Antibody Fv designs against Pseudovibrio stylochi acylphosphatase

An arginine with a phenylalanine beside it marks this site on acylphosphatase from Pseudovibrio stylochi. The pair sits in a loop, near a second, glycine-rich loop and a helix bearing aromatic side chains. The binder is an antibody Fv. All structures and binding outcomes here come from computation, and none has been measured.

Target sequence: MQAERISISGRVQGVGYRYWFMTQAVRLGLRGWVKNCADGRVEAAIAGPKDACQKMIEAAYVGPRFARVSAIEKLGVINLPEACSQAKDGFQIVG

Starting Fv: VH: QVQLVQSGAEVKKPGASVKVSCKASGYTLTEAYLHWVRQAPGQGLEWMGETLELDDKITYNEKFKGKATMTRDTSTSTAYMELSSLRSEDTAVYYCTIAPVLYPDKNYWGQGTLVTVSS VL: DIVMTQTPLSLSVTPGQPASISCRSSQSLLDSDGNQLSEWYLQKPGQSPKLLIYKLSRRGSGVPDRFSGSGSGTGFTLKISRVEAEDVGVYYCFQLFDDQYTFGGGTKLEIK

The two are predicted to dock like this:
Amino acid sequence: MQAERISISGRVQGVGYRYWFMTQAVRLGLRGWVKNCADGRVEAAIAGPKDACQKMIEAAYVGPRFARVSAIEKLGVINLPEACSQAKDGFQIVG
Amino acid sequence: QVQLVQSGAEVKKPGASVKVSCKASGYTLTEAYLHWVRQAPGQGLEWMGETLELDDKITYNEKFKGKATMTRDTSTSTAYMELSSLRSEDTAVYYCTIAPVLYPDKNYWGQGTLVTVSS
Amino acid sequence: DIVMTQTPLSLSVTPGQPASISCRSSQSLLDSDGNQLSEWYLQKPGQSPKLLIYKLSRRGSGVPDRFSGSGSGTGFTLKISRVEAEDVGVYYCFQLFDDQYTFGGGTKLEIK
Repeated sequence: MQAERISISGRVQGVGYRYWFMTQAVRLGLRGWVKNCADGRVEAAIAGPKDACQKMIEAAYVGPRFARVSAIEKLGVINLPEACSQAKDGFQIVG
Repeated sequence: QVQLVQSGAEVKKPGASVKVSCKASGYTLTEAYLHWVRQAPGQGLEWMGETLELDDKITYNEKFKGKATMTRDTSTSTAYMELSSLRSEDTAVYYCTIAPVLYPDKNYWGQGTLVTVSS
Repeated sequence: DIVMTQTPLSLSVTPGQPASISCRSSQSLLDSDGNQLSEWYLQKPGQSPKLLIYKLSRRGSGVPDRFSGSGSGTGFTLKISRVEAEDVGVYYCFQLFDDQYTFGGGTKLEIK
């Protein structure tokens, strides 16, 4: 299963962003993962219908109320780990 | 339905400490931003800091670093703010307020706790 | 810190008439998607504050549609299309752009 990998910059750690992101992605029927990076970014991989992925990226620019997103960069396409593509919910916080 | 109930009014002498509690019911503190806000008599609102359990994050207003300590007890759904080295200018109503991470249109406030610091 | 300056300090409004309260920030509160990271709160007499507006223009839960927020960059306005007696209180703007959040000084609204 192929996923779009994205990098999210700004005030995105310590503001509930990963929990919010996962919840929105599950509501959109997406599979993938989201994590904090050591450099302060959030990184995610999203897989599903193109319109749902686009809606997720649009939502990700807003984020939860106390987040401040400064940029989102597309990092290319990856294959999801087998655990993610077979997980019951299909979306995980991995770090 | 969602309620924040704060501890009762306190009268303190300068140099003492006070610990204000904020108990949540009808919503979990785990999934909400929790802020402390103070209001001196006849004055405006002043933000003191924020906690978020989801991310194990505490952010203090720089003015209150070393003076305020914000903690929580998940088992009782209770947040605390302790103020040390009280001065008369710390006389204020202290509010807790929560904003759910997933419901940005919602915001709940405690009733406020009056802390009076006088000699 | 980002300074939030409110005007006027107070206003008296005849019921049914519009009201406008301004807030100016010392720097832009615009995020990367063009949303303004500003909010408005109302503290009615003897009550705790309540959220009116978040993200510049979005109404809080249960807030009547006669309340609206607007603005650009550093200037923000709360408008009440038709003031009612229950709208009496002190209005505060609030910024959450950086991690040192600040309130404006407040604007008292009274019924004339």

The prefixes H: and L: denote the binder's heavy and light chains, each numbered sequentially, and residues without a prefix belong to the target. Every mutant is made from and compared with the template, meaning the best design so far, which at first is the starting Fv.

1. L:L96W lowers predicted affinity. In CDR-L3, L:Leu96 lies against Arg65 and Phe66 and hydrogen-bonds to Arg11 through its backbone. Tryptophan keeps these contacts, and the backbone of H:Lys106 gains a bond to Arg65, but H:His35 loses touch with Phe66. The larger ring may crowd the place where the two chains meet around that phenylalanine.

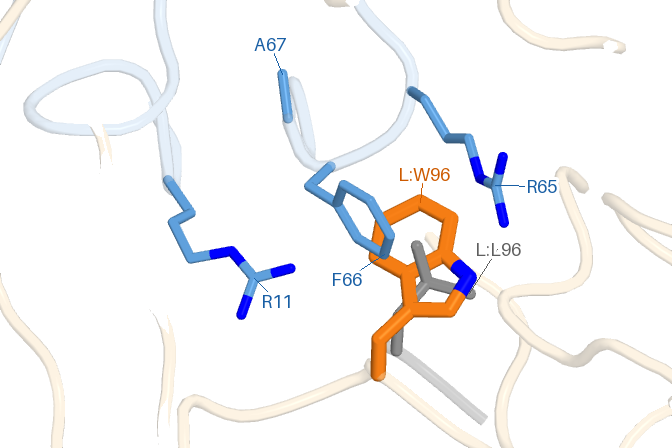
L:L96W beside Arg11, Arg65 and Phe66, with the old side chain in gray, the new one in orange and target residues in blue. Each close-up shows one of several predicted models, with close polar atoms joined by dashes; the text follows the consensus of the predictions, so the two can differ.

2. With H:K57L/L:D33W, the modelled interface deteriorates sharply. The new leucine in CDR-H2 still touches Gly14, and the new tryptophan in CDR-L1 still touches Tyr61. Elsewhere, backbone hydrogen bonds from H:Pro104 to Arg65 and from L:Phe97 to Arg11 disappear, while L:Tyr101 picks up Arg11. These shifts do not clearly explain so large a drop, and neither mutation can be singled out.

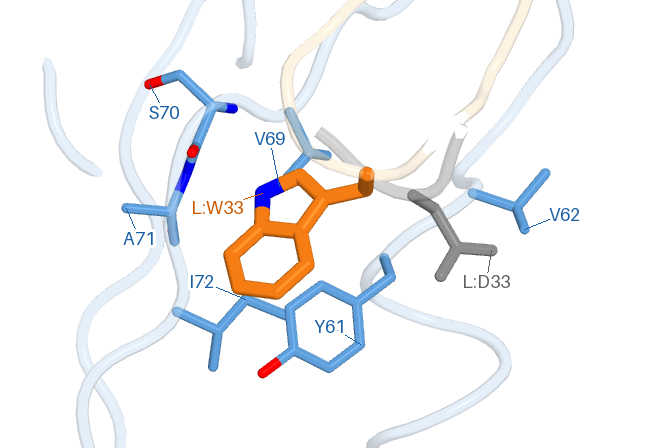
L:D33W with Tyr61, Val69 and Ser70.

3. H:L52G/H:L54I gives much lower predicted affinity. The original CDR-H2 leucines cover Val15 and Tyr19, respectively. Glycine removes a nonpolar side chain and loosens the backbone, while isoleucine branches closer to the main chain. Either could unsettle the loop, but the mutant cannot be placed reliably on the target, so its contacts are unknown.

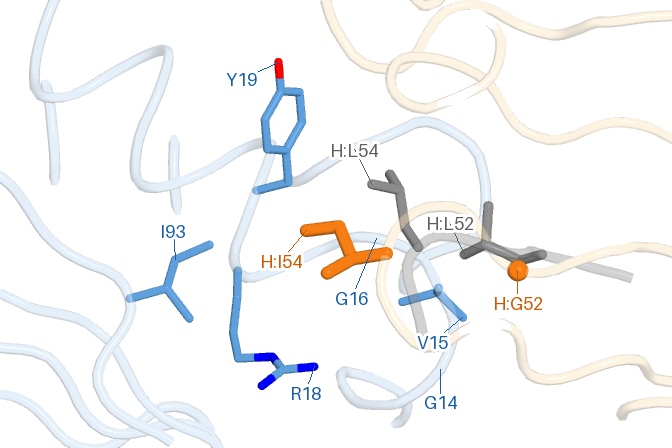
H:L52G and H:L54I near Val15, Arg18 and Tyr19.

4. Predicted affinity is also far lower for H:L52F/L:F97Y. In the template, H:Leu52 rests on Val15, and L:Phe97 in CDR-L3 lies along Arg68, with backbone bonds to Arg11 and Arg68. One mutation adds an aromatic ring and the other a hydroxyl. Crowding is possible at either spot, but the binding geometry is too uncertain to tell.

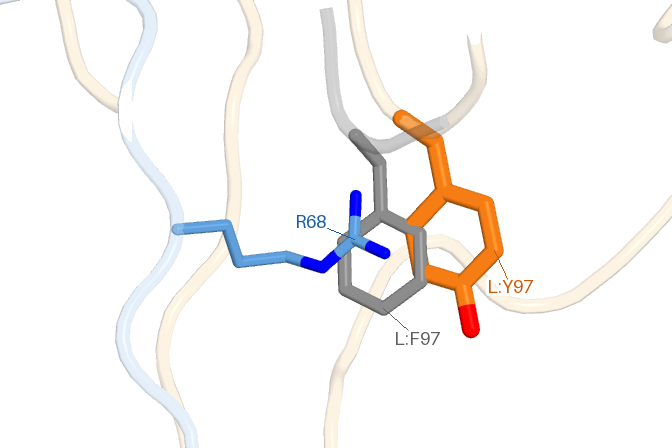
L:F97Y next to Arg68.

5. The modelled interface deteriorates with H:Y33I/L:S32Y. Isoleucine in CDR-H1 preserves the nonpolar contacts of H:Tyr33 with Val15 and Phe66 but has no hydroxyl to bond to the Val15 backbone. In CDR-L1, tyrosine spreads over Tyr61, Ser70 and Ala71, giving up the hydrogen bonds that L:Ser32 makes to Val69. Added packing apparently fails to make up for the lost bonds, though the share of each mutation is unknown.

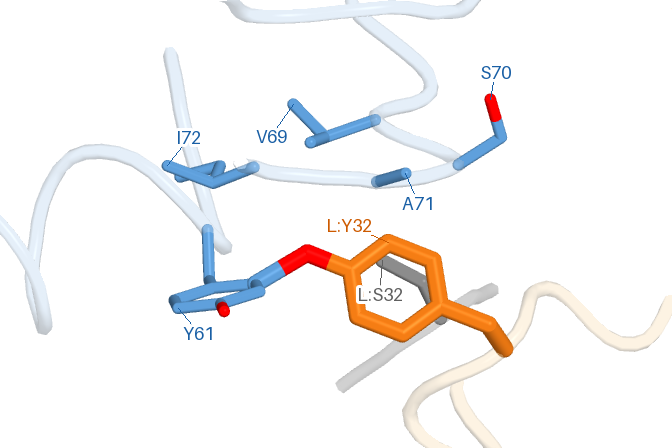
L:S32Y among Tyr61, Val69, Ser70 and Ala71.

6. H:L102A leaves predicted affinity about the same. This CDR-H3 leucine covers Tyr19, Trp20 and Thr23 on the target helix. Alanine retains only Thr23, but its backbone bonds to Gln24 and Arg27, and neighbouring H:Val101 moves onto Gly16, Tyr19 and Trp20. That rearrangement probably offsets the smaller side chain and a few contacts lost elsewhere. The template keeps leucine.

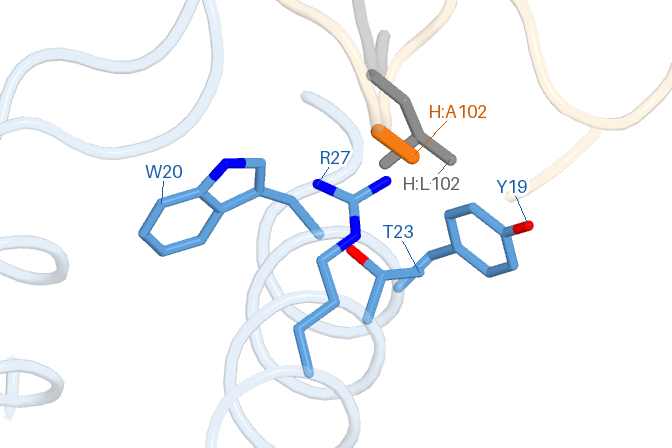
H:L102A facing Tyr19, Trp20, Thr23 and Arg27.

7. H:D55S causes a large fall in predicted affinity. H:Asp55 in CDR-H2 hydrogen-bonds to the backbone of Gly14, Val15 and Gly16 and forms a salt bridge with Arg18. Serine holds on to Gly14 alone. Backbone NH groups next to an arginine make a natural site for an anion, so loss of the negative charge is the likely cause.

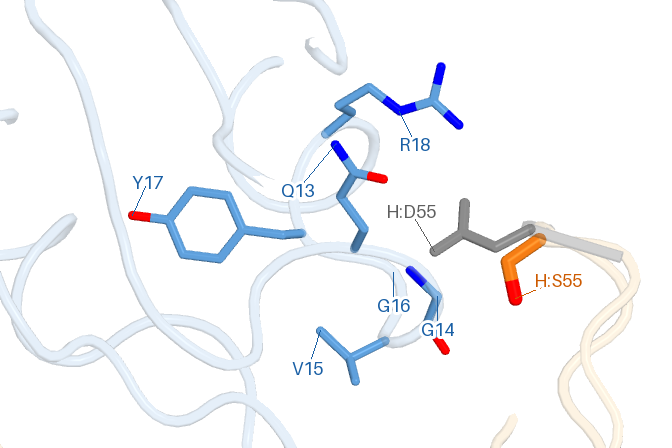
H:D55S at the Gly14, Val15 and Gly16 loop, beside Arg18.

8. For L:D33L/L:L37N, predicted affinity is higher. Within CDR-L1, L:Asp33 touches only Tyr61, whereas leucine extends across Tyr61, Val69 and Ser70, a patch that plausibly suits a nonpolar side chain better than a charge. L:Asn37 exchanges the old leucine's contact with Arg68 for a hydrogen bond to the Arg65 backbone. L:Tyr101 also gains a bond to Arg11, while the L:Ser32 side chain lets go of Val69. The gain belongs to the pair, and both mutations enter the template.

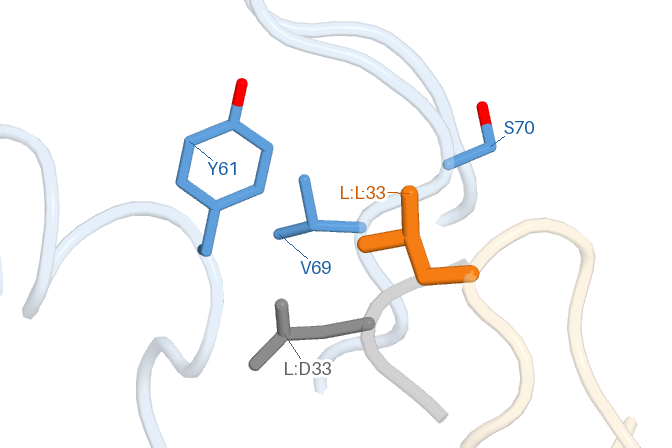
L:D33L with Tyr61, Val69 and Ser70, the old binder laid onto the new pose.

9. L:Y101F makes no appreciable difference to the modelled interface. Without its hydroxyl, this CDR-L3 ring stays on Phe66 but no longer touches or bonds to Arg11. The backbones of L:Phe97 and L:Asp98 bond to that arginine instead, which may compensate. Tyrosine stays in the template.

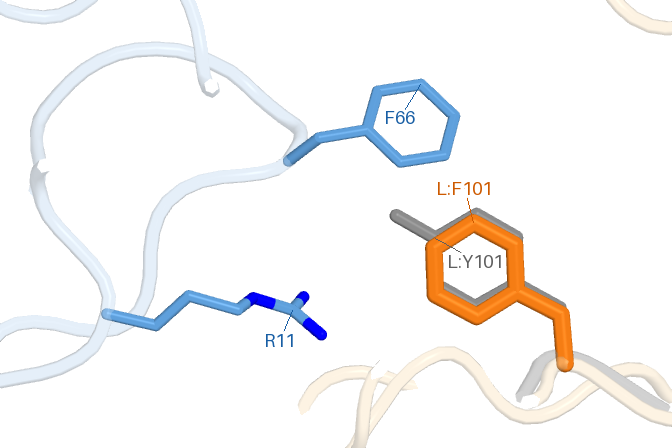
L:Y101F between Arg11 and Phe66.

10. Predicted affinity is lower with H:D55E/L:Q36K. Glutamate keeps the Arg18 salt bridge and the bond to Gly16, but not the bonds to Gly14 and Val15. Position L:36 in CDR-L1 makes no lasting target contact as either residue. Around it, L:Asp31 gains a salt bridge with Arg68 and L:Lys55 a bond to Ala67, while L:Ser32 loses its bond to Ser70, and L:Asn37 and H:Pro104 lose theirs to Arg65. This mutant alone cannot separate the two mutations.

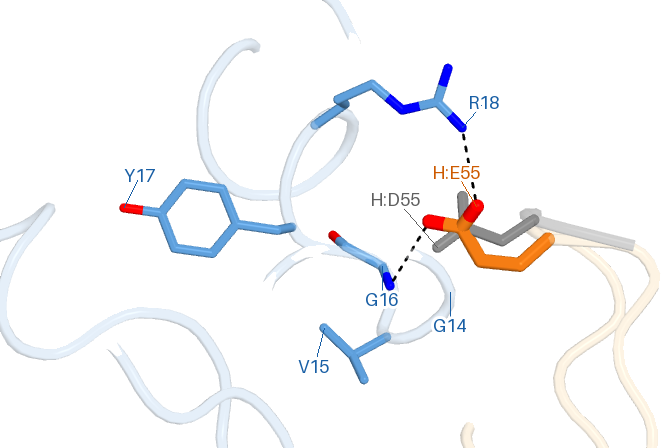
H:D55E with Gly14, Val15, Gly16 and Arg18.

11. L:L33W/L:Y54A has about the same predicted affinity as the template. Tryptophan covers Tyr61, Ser70 and Ala71 and bonds to the Val69 backbone. The framework residue L:Tyr54 only grazes Arg65, and alanine makes no stable contact. L:Lys55 gains bonds to the backbone of Arg65 and Ala67 as L:Asn37 loses its bond. Tryptophan can thus fit at L:33, at least in this setting, so its bulk alone is an unlikely explanation for mutant 2. Neither mutation is kept.

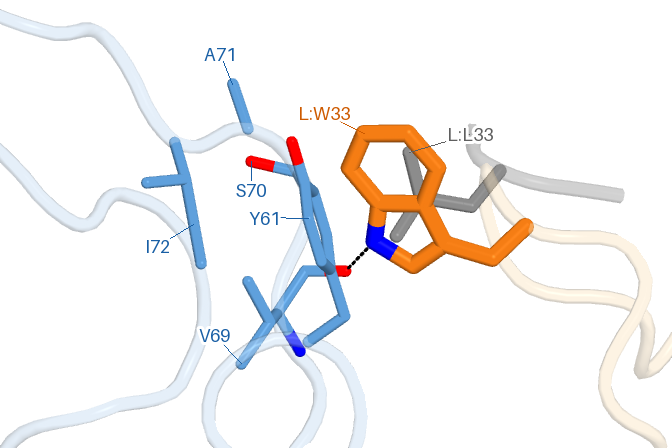
L:L33W against Tyr61, Val69, Ser70 and Ala71.

12. H:N107Q improves the modelled interface. The asparagine in CDR-H3 hardly reaches Arg65, while glutamine, longer by a methylene, hydrogen-bonds to it. The extra reach probably lets the amide join L:Glu39 and L:Tyr41 as a polar partner of the arginine. L:Asn37 loses its bond to the Arg65 backbone, which suggests that bond is dispensable. This mutant becomes the template.

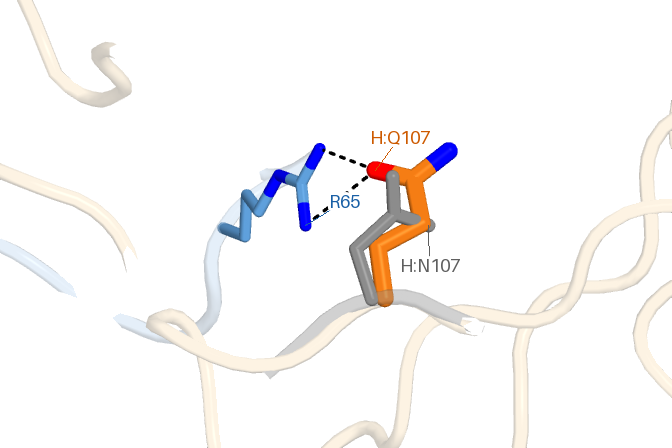
H:N107Q beside Arg65.

13. Under H:Y33R/L:L96Q, predicted affinity drops steeply. Both new residues still touch Phe66, but H:Arg33 loses the tyrosine's packing and hydrogen bond at Val15, and L:Ser32 releases Ser70. The pair also puts a charge and a polar amide around a hydrophobic ring, which is probably unfavourable. Mutant 5 lacks the same Val15 bond, although neither mutant changes H:33 alone.

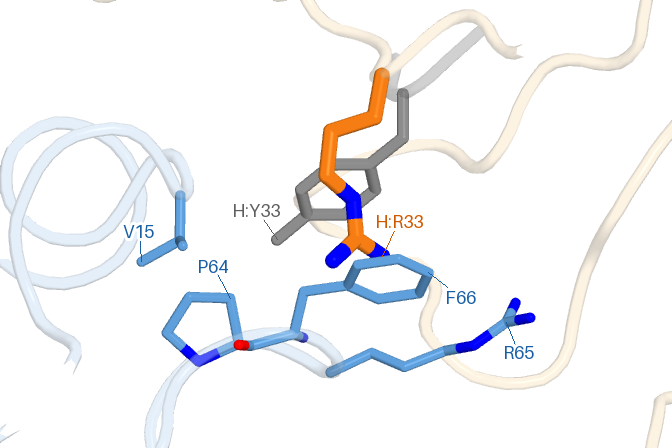
H:Y33R near Val15, Arg65 and Phe66.

14. The modelled interface is essentially unchanged by H:K106E. Lysine and glutamate at this CDR-H3 position both make only glancing contact with Arg65. Reversing the charge near an arginine might seem helpful, but no salt bridge forms, presumably because the side chain is poorly placed for one. The template retains lysine.

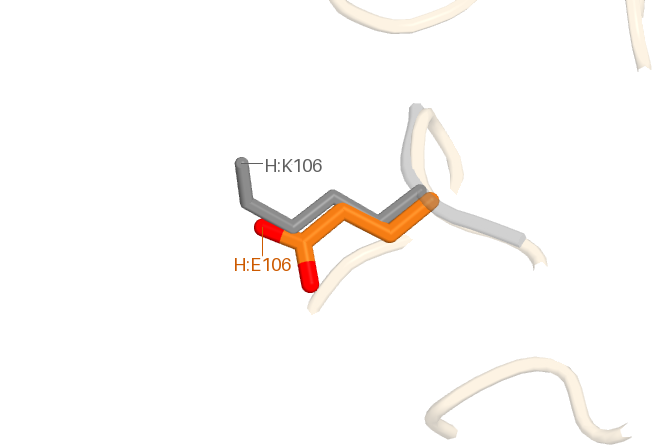
H:K106E, with no target residue close enough to be drawn.

15. H:D55E on its own leaves predicted affinity roughly level. As before, glutamate gives up the bonds to Gly14 and Val15 while keeping those to Gly16 and Arg18. Set against serine, this suggests that the charge matters more than the exact bonding pattern. It also points to L:Q36K, or the combination, as the cause of the loss in mutant 10, though the template has changed since. Aspartate is retained.

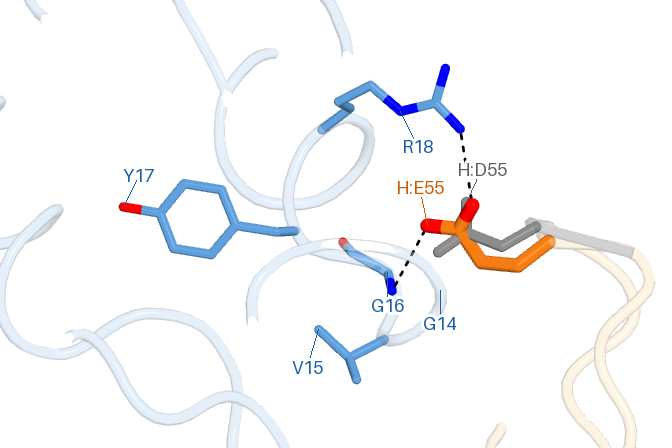
H:D55E alongside Gly14, Val15, Gly16 and Arg18.

16. L:Y101F, now in the template carrying H:Gln107, again has little effect on predicted affinity. The ring remains on Phe66, the backbones of L:Phe97 and L:Asp98 take over at Arg11, and L:Lys55 slips off Arg65. The hydroxyl appears optional in both settings, and the template stays as it is.

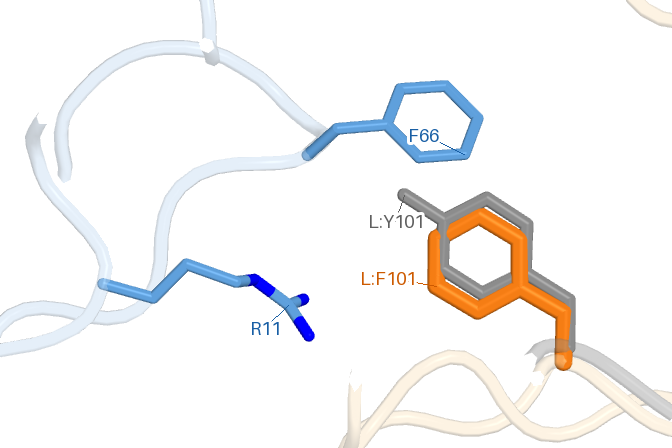
L:Y101F with Arg11 and Phe66.

17. With H:D55E/L:D98N, the modelled interface holds about steady. Glutamate once more engages Gly16 and Arg18. In CDR-L3, L:Asp98 only brushes Arg11, as does asparagine, so the charge removed there seems to contribute little. Neither mutation is carried forward.

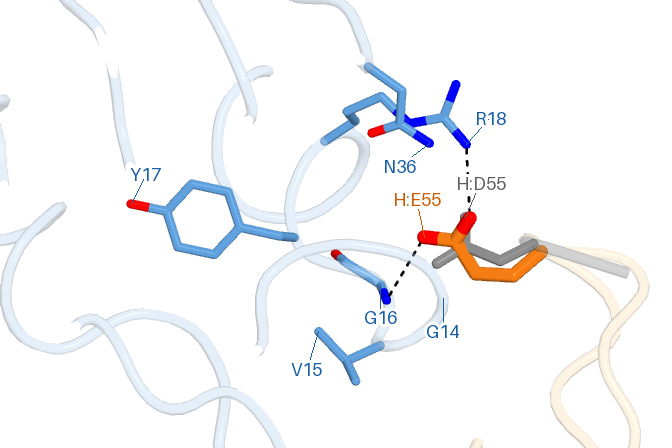
H:D55E near Gly14, Gly16, Arg18 and Asn36.

18. H:L52I yields no real change in predicted affinity. Isoleucine rests on Val15 as leucine does, although H:Asp55 loses its bond to Gly14. An aliphatic side chain of the same size appears to serve equally well. The glycine and phenylalanine mutants fare much worse, but each carries a second mutation. Leucine remains.

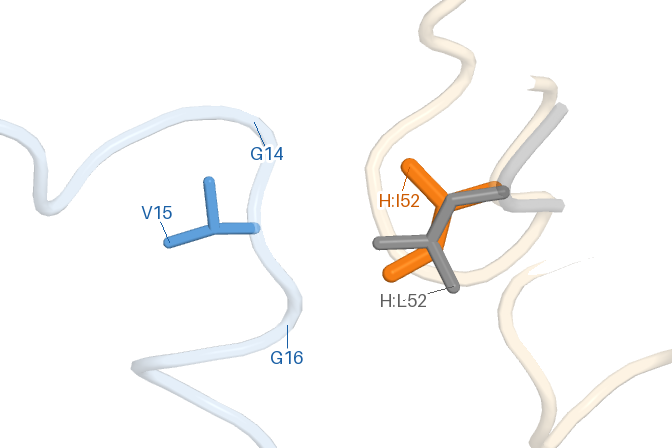
H:L52I next to Gly14, Val15 and Gly16.

The best design is mutant 12, which carries H:N107Q/L:D33L/L:L37N. Its predicted affinity is far higher than that of the starting Fv, and its interface is modelled with confidence.

Final Fv: VH: QVQLVQSGAEVKKPGASVKVSCKASGYTLTEAYLHWVRQAPGQGLEWMGETLELDDKITYNEKFKGKATMTRDTSTSTAYMELSSLRSEDTAVYYCTIAPVLYPDKQYWGQGTLVTVSS VL: DIVMTQTPLSLSVTPGQPASISCRSSQSLLDSLGNQNSEWYLQKPGQSPKLLIYKLSRRGSGVPDRFSGSGSGTGFTLKISRVEAEDVGVYYCFQLFDDQYTFGGGTKLEIK

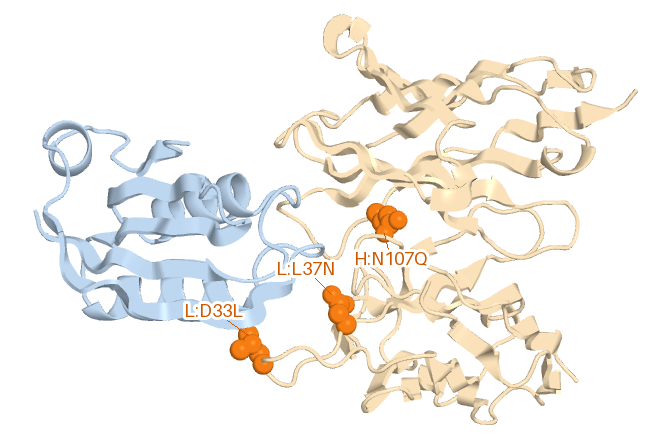
The final complex, with the target in pale blue, the binder in pale orange and side chains that differ from the start as orange spheres.

On this target, the predictions favour a negative charge at H:55, facing Arg18 and the backbone from Gly14 to Gly16. Aspartate and glutamate both serve. They also favour polar partners long enough to reach Arg65, where glutamine at H:107 adds to the salt bridge from L:Glu39 and the hydrogen bond from L:Tyr41.

Neighbouring Phe66 is enclosed by H:Tyr33, H:His35, L:Leu96 and an aromatic ring at L:101, either tyrosine or phenylalanine. Val15 is met by H:Tyr33 and by leucine or isoleucine at H:52. Nonpolar cover also appears to suit Tyr19, Trp20 and Thr23, though CDR-H3 can supply it in more than one way. On the evidence of paired mutations, the patch around Tyr61 takes leucine or tryptophan at L:33, with the leucine arriving alongside L:Asn37.

The clearest changes to avoid are serine at H:55 and tryptophan at L:96. Double mutants also caution against replacing H:Tyr33, greatly resizing H:52 or adding polar groups around Phe66. Changing the charge at marginal positions such as H:106 and L:98 brings no predicted gain.